Biochemist: A tryptophan sits on a strand at this site, with acidic residues around it. The target is CutA1, a divalent ion tolerance protein from Methanomicrobiales: MMHVNGEEIELILCTAPAEKADSIARILVDERFVACVNIQEIRSVFRWEGEVQVEDEMLLICKTTTGRREETFRRLREIHPYDVPEILALPVKDGDPRYCSWVRAEVSG

The binder is a nanobody, starting from: QLQLVESGGGLVQAGGSMRLSCAASRNIADWSVGWHRQAPGKQRELVAKIFRGETYYADSVKGRFTISRDNTKNTVYLQMNSLKVEDTAVYYCAAVGRRSDEYYWGQGTQVTVSS

Predicted structure:
Amino acid sequence: MMHVNGEEIELILCTAPAEKADSIARILVDERFVACVNIQEIRSVFRWEGEVQVEDEMLLICKTTTGRREETFRRLREIHPYDVPEILALPVKDGDPRYCSWVRAEVSG
Amino acid sequence: QLQLVESGGGLVQAGGSMRLSCAASRNIADWSVGWHRQAPGKQRELVAKIFRGETYYADSVKGRFTISRDNTKNTVYLQMNSLKVEDTAVYYCAAVGRRSDEYYWGQGTQVTVSS
């Protein structure tokens, strides 16, 4: 049996300060929660303490599987510097079969 | 979760000085941290606040009180000089993390200024 529940591909979006983005990404890949993390510079606009804030930070785009999602969420909450970190999961409807197979292999440990 | 523990309160004569400490259970370097006070029969009011090196002081304490932080100890201080009887209150430490609207409060420490 080559496929089990939880083998669908998911993206996890997470934002982080520039000083922490690399270390967070390395931990997630090293510990095999995710296969890959793309890191992109972004500008965020949000209200905090009654004022609109504008901050430069990093977007982490993590590739993983449904089966690894909850553990990845938990690990992110442990290592992330924010009290309420931005962590969102997006299902991947379809992808290149060879790439998706690689993702599954990398997070299966 | 964040725990805040105030210390340093007590009895002091008018004109005296006192330093309050607020120890946090984890790193609060990028948090907004403030001191509030509540005198008998009055509403709780913000006294001083610090975030990323920026400070705020209520008019009633400007020039007498100084807020500071030591990030290596996860501690925020309130130095109170030239104390007046009207500074008598329970002083509370409060903190809110970036992008959060959940404030964490300490238990409070009593400051009593006698004439």

Structural biologist: Every contact and binding outcome here comes from computed structures, with nothing measured.

Biochemist: Give me a call on W to R at binder position 31: keep, cut, or indifferent?

Structural biologist: Cut; predicted binding worsens. This CDR1 tryptophan rests against target D83. Arginine might seem to suit an aspartate, but the variant has no reliable pose, so I can only infer that the ring's packing matters.

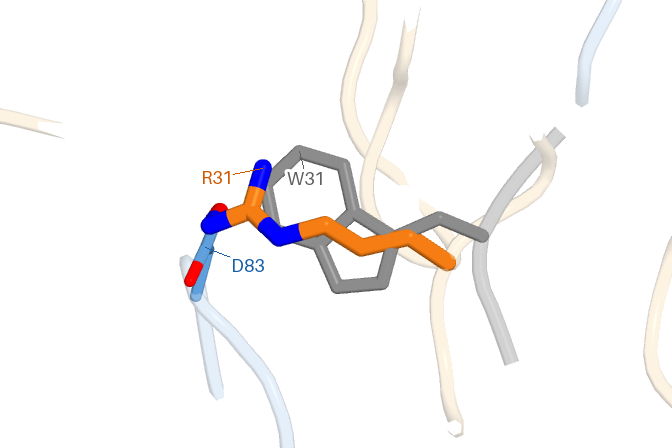
W to R at position 31 beside target D83, with the old side chain gray, the new one orange and target residues blue. Throughout, dashed lines are the polar contacts of just the one model drawn; only those that persist from model to model count as bonds in the text.

Biochemist: Is Y to W at position 103 expected to enhance or reduce affinity?

Structural biologist: Expected to do neither, so the start remains our baseline. The CDR3 tyrosine hydrogen-bonds to target E49, which tryptophan only grazes. That bond seems dispensable here.

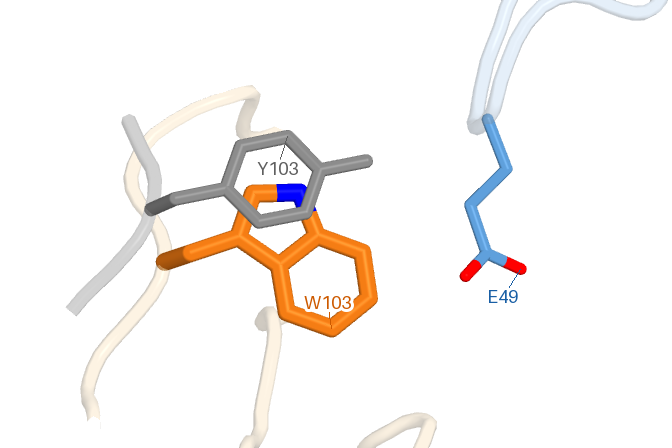
Y to W at position 103, beside target E49.

Biochemist: Should I expect K to H at position 49 to boost binding?

Structural biologist: No, expect a steep decline. Binder K49, in CDR2, only brushes target E49, and the variant cannot be placed confidently. Losing positive charge near an acid may hurt, but so slight a contact doesn't explain so large a drop.

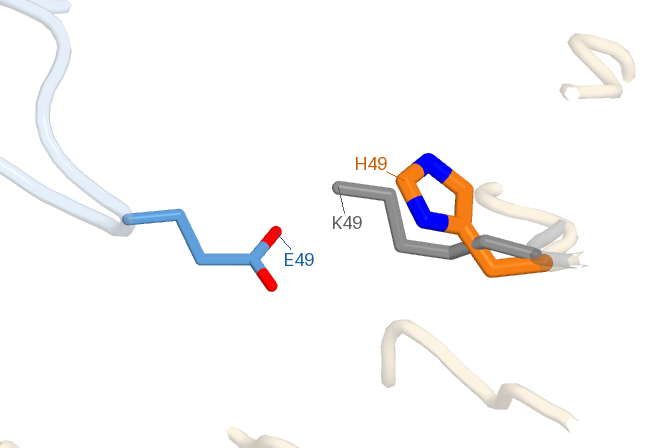
K to H at position 49, overlaid on the earlier pose beside target E49.

Biochemist: What's the verdict on D to T at position 30 with Y to R at position 103?

Structural biologist: Unfavourable, with weaker predicted binding. In the baseline, CDR1's D30 skims target Y82, and binder Y103 bonds to target E49. The new pose is uncertain, and I can't separate the two effects.

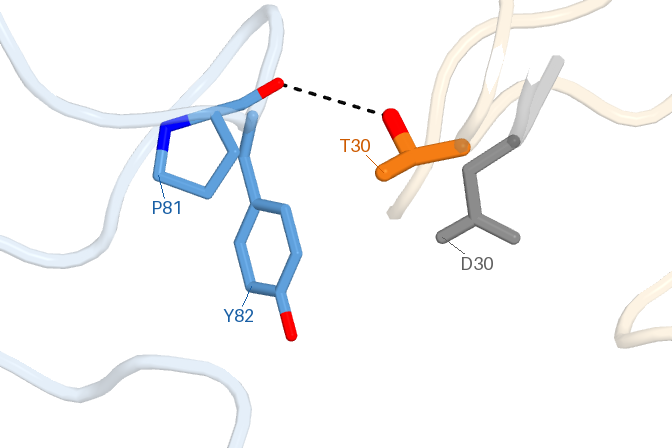
D to T at position 30, near target P81 and Y82.

Biochemist: Will the target be bound less tightly after R to K at position 98 and R to G at position 99?

Structural biologist: Yes, less tightly, by prediction. In CDR3, R98 lies against target F46, W48 and Y82 and forms a salt bridge with E55. Binder R99 pairs with target E57 and E86. Lysine keeps a charge while glycine removes a whole side chain, but no dependable pose emerges, and either change could be responsible.

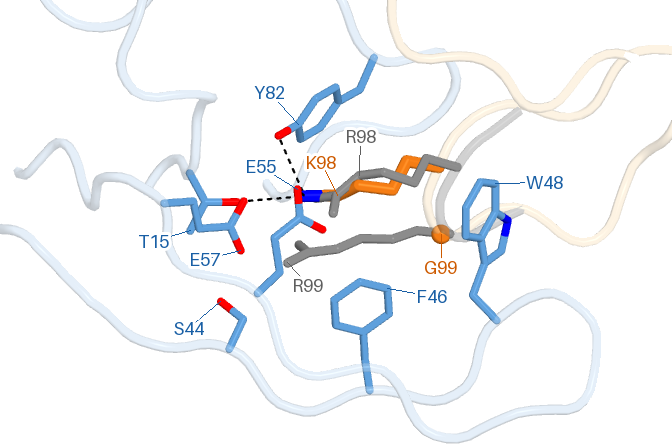
R to K at position 98 and R to G at position 99, among target F46, W48, E55, E57 and Y82.

Biochemist: Following R to P at position 98, how does the binder compare with the baseline?

Structural biologist: It is predicted to bind worse, with no settled pose. Proline can supply neither the salt bridge to target E55 nor the hydrogen bond to Y82, and it may constrain the loop.

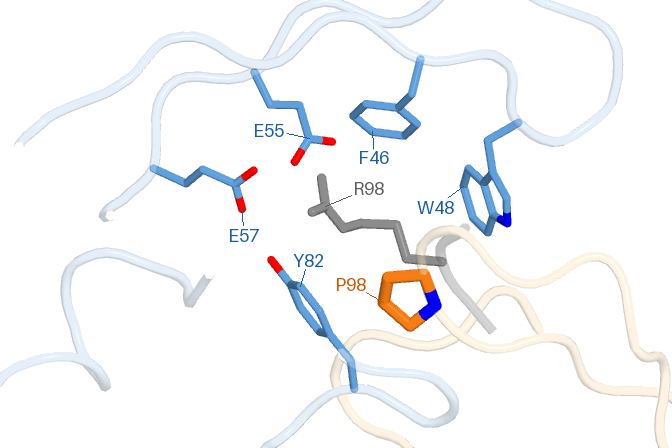
R to P at position 98, near target W48, E55 and Y82.

Biochemist: Keep, cut, or indifferent on R to V at position 98?

Structural biologist: Cut; modelled binding worsens sharply. The new contacts are uncertain, but valine is short and uncharged. This position probably needs to reach past the target's aromatic rings to its acids.

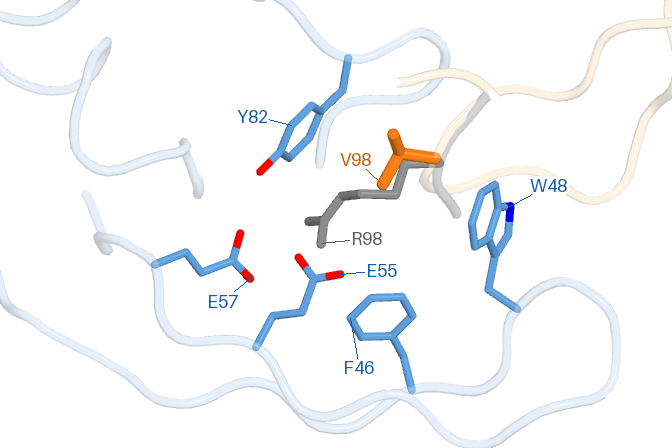
R to V at position 98, overlaid on the earlier pose near target F46, W48, E55 and Y82.

Biochemist: Would R to N at position 26 with V to W at position 96 enhance or reduce affinity?

Structural biologist: The expectation is a large reduction. CDR1's R26 forms a salt bridge with target D83, and CDR3's V96 sits against target E49. Lost charge or added bulk could be at fault, though there is no trustworthy pose to inspect.

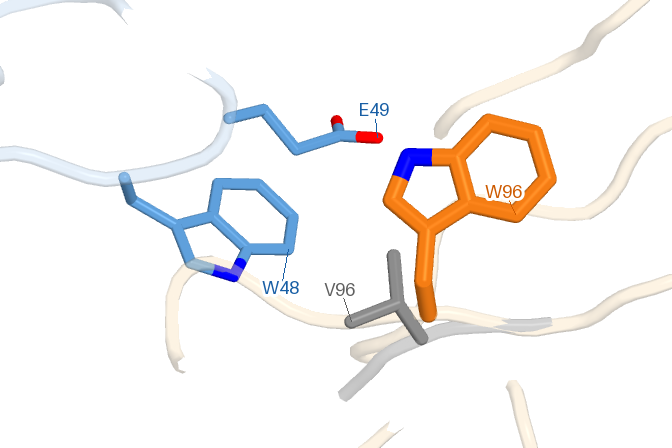
V to W at position 96, overlaid on the earlier pose beside target W48 and E49.

Biochemist: Should R to Y at position 99 boost binding?

Structural biologist: No, expect a decline. Arginine touches target F46, hydrogen-bonds to S44 and pairs with E57 and E86. Tyrosine's placement is unclear, but a neutral ring cannot replace those salt bridges.

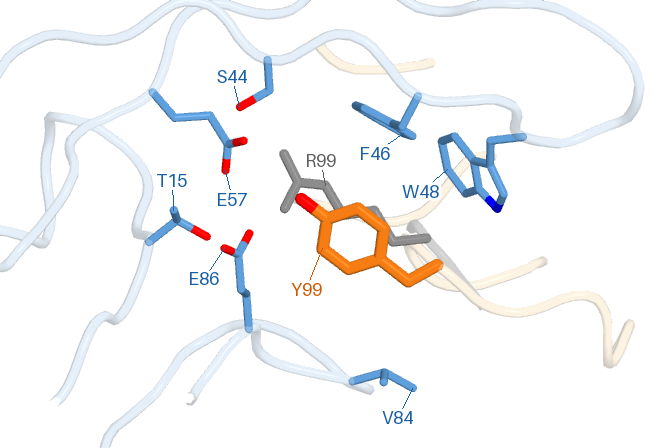
R to Y at position 99, near target S44, F46, E57 and E86.

Biochemist: What's the verdict on G to A at position 97?

Structural biologist: Favourable: predicted binding improves, and this becomes the baseline. The CDR3 backbone keeps its hydrogen bond to target W48. Elsewhere, binder W31 gains a hydrogen bond to target D83, binder K49 settles against target E49, and binder R99 reaches target E55, while binder R98 loses its W48 packing and Y82 hydrogen bond. The methyl group may steady a flexible loop.

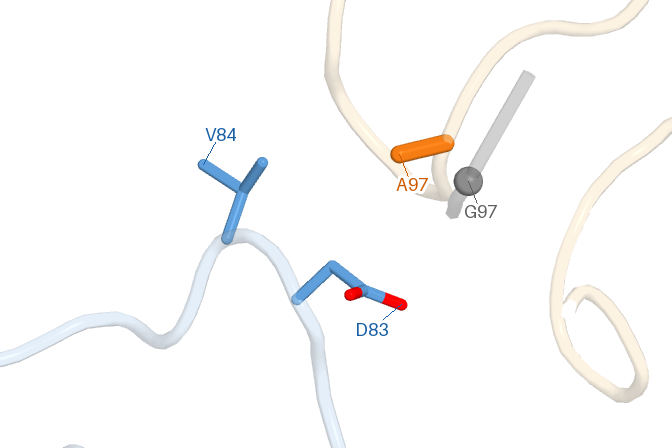
G to A at position 97, near target D83 and V84.

Biochemist: Is the target held less tightly after R to L at position 98 and R to Y at position 99?

Structural biologist: Yes, less tightly in the model. Leucine nestles against target F46, W48 and Y82, while tyrosine meets F46 and V84 and hydrogen-bonds to E57. But both arginines' salt bridges vanish, and binder E54 comes close to the like-charged target E55. Packing apparently can't make up for charge.

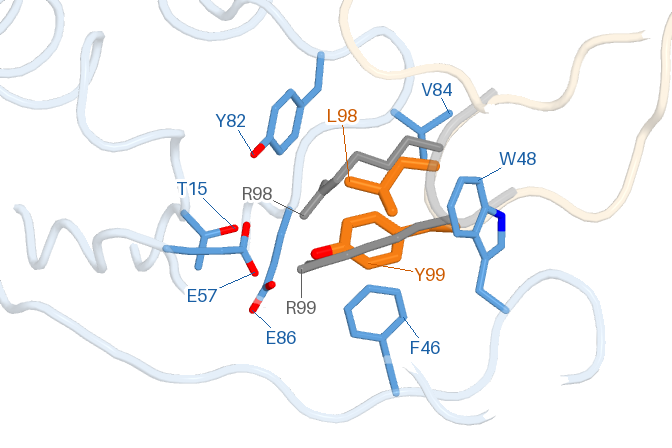
R to L at position 98 and R to Y at position 99, among target F46, W48, E57, Y82 and V84.

Biochemist: With A97 in place, how does R to P at position 98 compare with the baseline?

Structural biologist: Predicted binding is worse. Arginine here pairs with target E55 and E57 and leans on Y82, whereas proline scarcely reaches W48. That again suggests a need for length and charge.

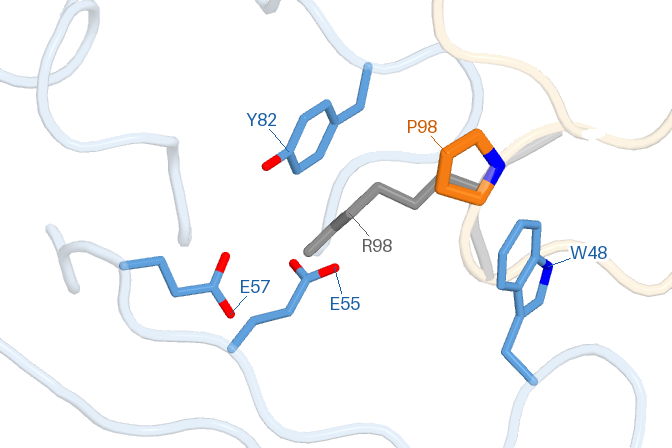
R to P at position 98, near target W48, E55, E57 and Y82.

Biochemist: Your call on D to W at position 30 with F to Y at position 51?

Structural biologist: Keep; computed binding improves, and both join the baseline. Where aspartate hardly met the target, tryptophan covers loop residues P17, E19, K20, P81 and Y82. In CDR2, tyrosine retains phenylalanine's contact with target W48 and adds a hydrogen bond to E55. Binder R52 also gains a salt bridge to target E19. Either change, or both, could bring the benefit.

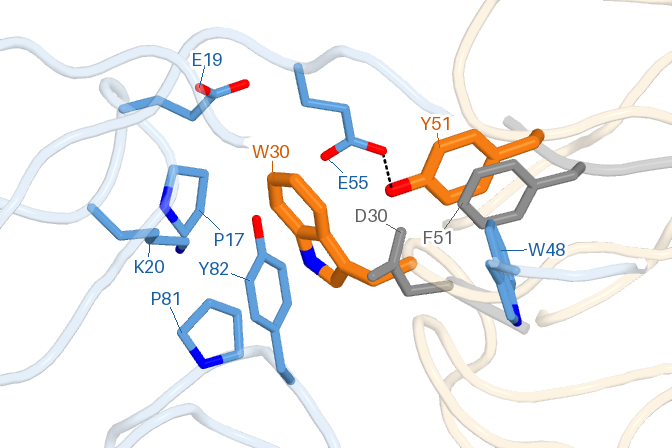
D to W at position 30 and F to Y at position 51, with target P17, E19, W48, E55 and Y82.

Biochemist: Is V to L at position 96 affinity-enhancing or affinity-reducing?

Structural biologist: Expected to be reducing. Leucine still touches target W48 and E49, but binder Y103 loses its bond to E49, and binder W30 leaves target E19. The larger side chain may nudge the interface out of alignment.

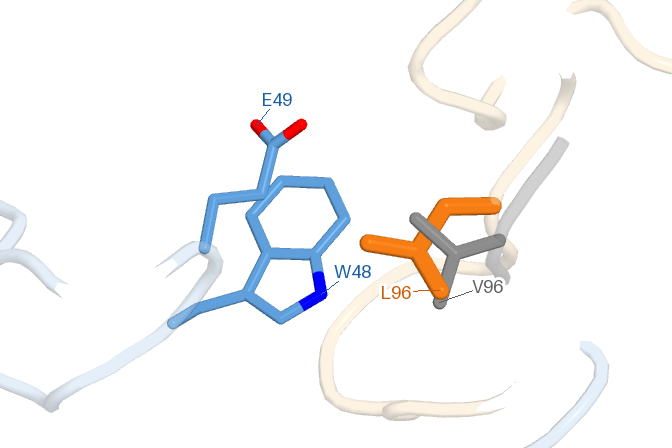
V to L at position 96, beside target W48 and E49.

Biochemist: Should I expect a boost from W to Y at position 30?

Structural biologist: Yes, a boost is predicted, and Y30 enters the baseline. Tyrosine gives up target K20 but stays against P17, E19, P81 and Y82, adding a hydrogen bond to E19. A ring tipped with a hydroxyl seems well matched to prolines bordered by an acid.

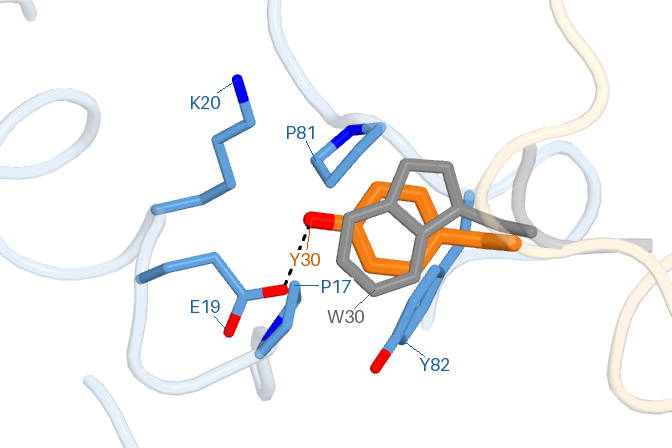
W to Y at position 30, among target P17, E19, K20, P81 and Y82.

Biochemist: And the verdict on V to K at position 96?

Structural biologist: Unfavourable, with far weaker predicted binding. Lysine keeps valine's contact with target W48 but loses E49, despite their opposite charges. Binder R98 also comes off W48, and binder Y103 loses its hydrogen bond. As with leucine, I infer that the space suits something compact.

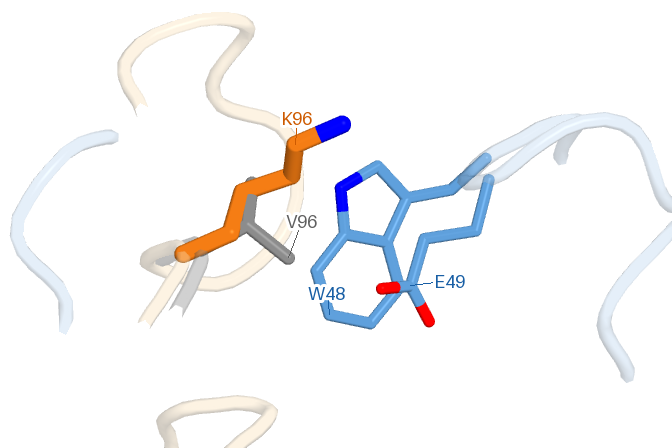
V to K at position 96, beside target W48 and E49.

Biochemist: Will binding be less tight after Y to V at position 51 and R to N at position 99?

Structural biologist: Yes, much less tight, by prediction. Valine touches target W48 and E49 but lacks the hydrogen bond to E55. Asparagine bonds to the backbone of target V84, abandoning F46, E57 and E86. Both changes give up bonds to acids, so I can't apportion the loss.

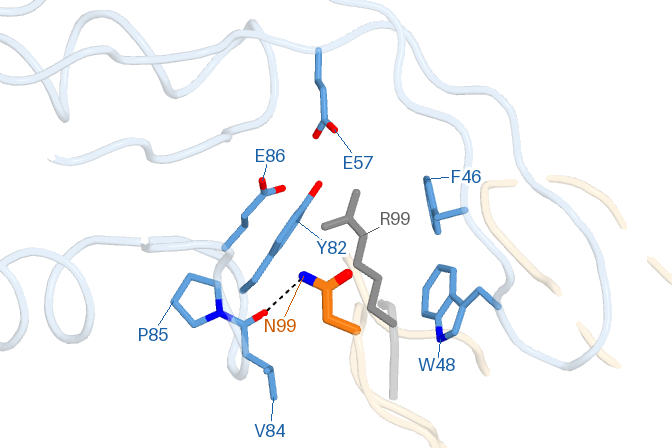
R to N at position 99, near target F46, E57, V84 and E86.

Biochemist: Following K to Y at position 49, how does the binder compare with the baseline?

Structural biologist: It is modelled to bind worse. In this baseline, the lysine forms a salt bridge with target E49. Tyrosine finds no lasting contact, and binder V96 slips off target W48. Together with the histidine variant, that suggests the positive charge matters.

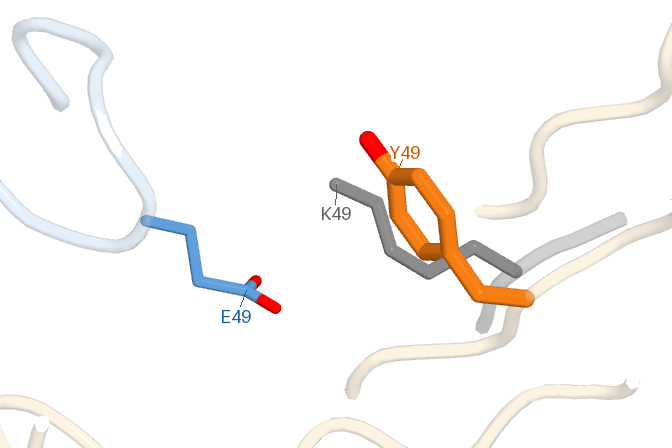
K to Y at position 49, beside target E49.

Biochemist: Keep, cut, or indifferent on R to F at position 99?

Structural biologist: Cut; predicted binding worsens. Phenylalanine lies against target F46 and V84 but forfeits the salt bridges to E57 and E86. Every replacement here is uncharged, which is probably their shared weakness.

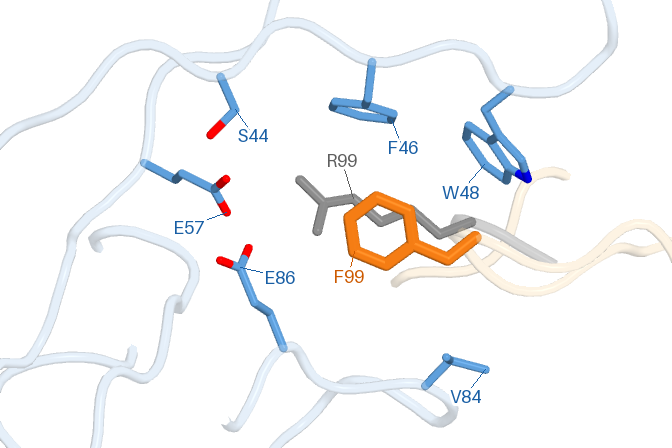
R to F at position 99, near target F46, E57, V84 and E86.

Biochemist: Which variant ranks best overall?

Structural biologist: The one combining D to Y at position 30, F to Y at position 51 and G to A at position 97. It is predicted to bind far better than the start, with moderate confidence in its interface. Its sequence is: QLQLVESGGGLVQAGGSMRLSCAASRNIAYWSVGWHRQAPGKQRELVAKIYRGETYYADSVKGRFTISRDNTKNTVYLQMNSLKVEDTAVYYCAAVARRSDEYYWGQGTQVTVSS

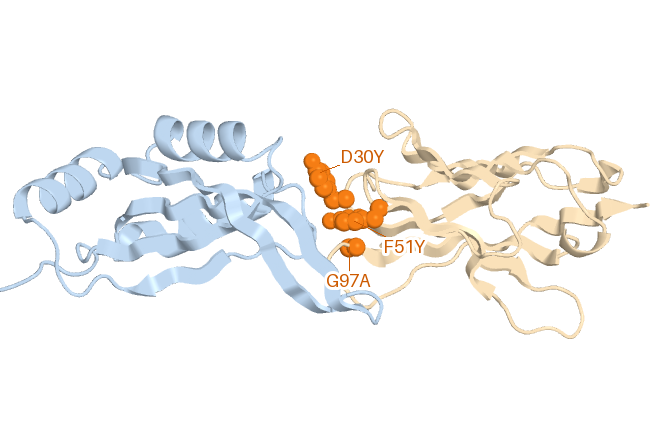
The whole final complex, with the target pale blue, the binder pale orange and side chains that differ from the start as orange spheres.

Biochemist: So what does this target want from a binder?

Structural biologist: The predictions favour packing around target W48 combined with positive charges and hydrogen bonds for the surrounding acids. On the binder, that means arginines at 98 and 99, long enough to lie along aromatic rings and reach target E55, E57 and E86, plus lysine at 49 facing target E49. They favour tyrosine at binder position 30 for the patch of prolines and glutamate, tryptophan at 31, compact valine at 96 and alanine at 97. Tyrosine at 51 fits target W48 and E55, though its own contribution is never isolated, and binder position 103 tolerates tryptophan. They argue against larger side chains at 96, and against trading the charges at 49, 98 or 99 for neutral residues, even ones that pack well.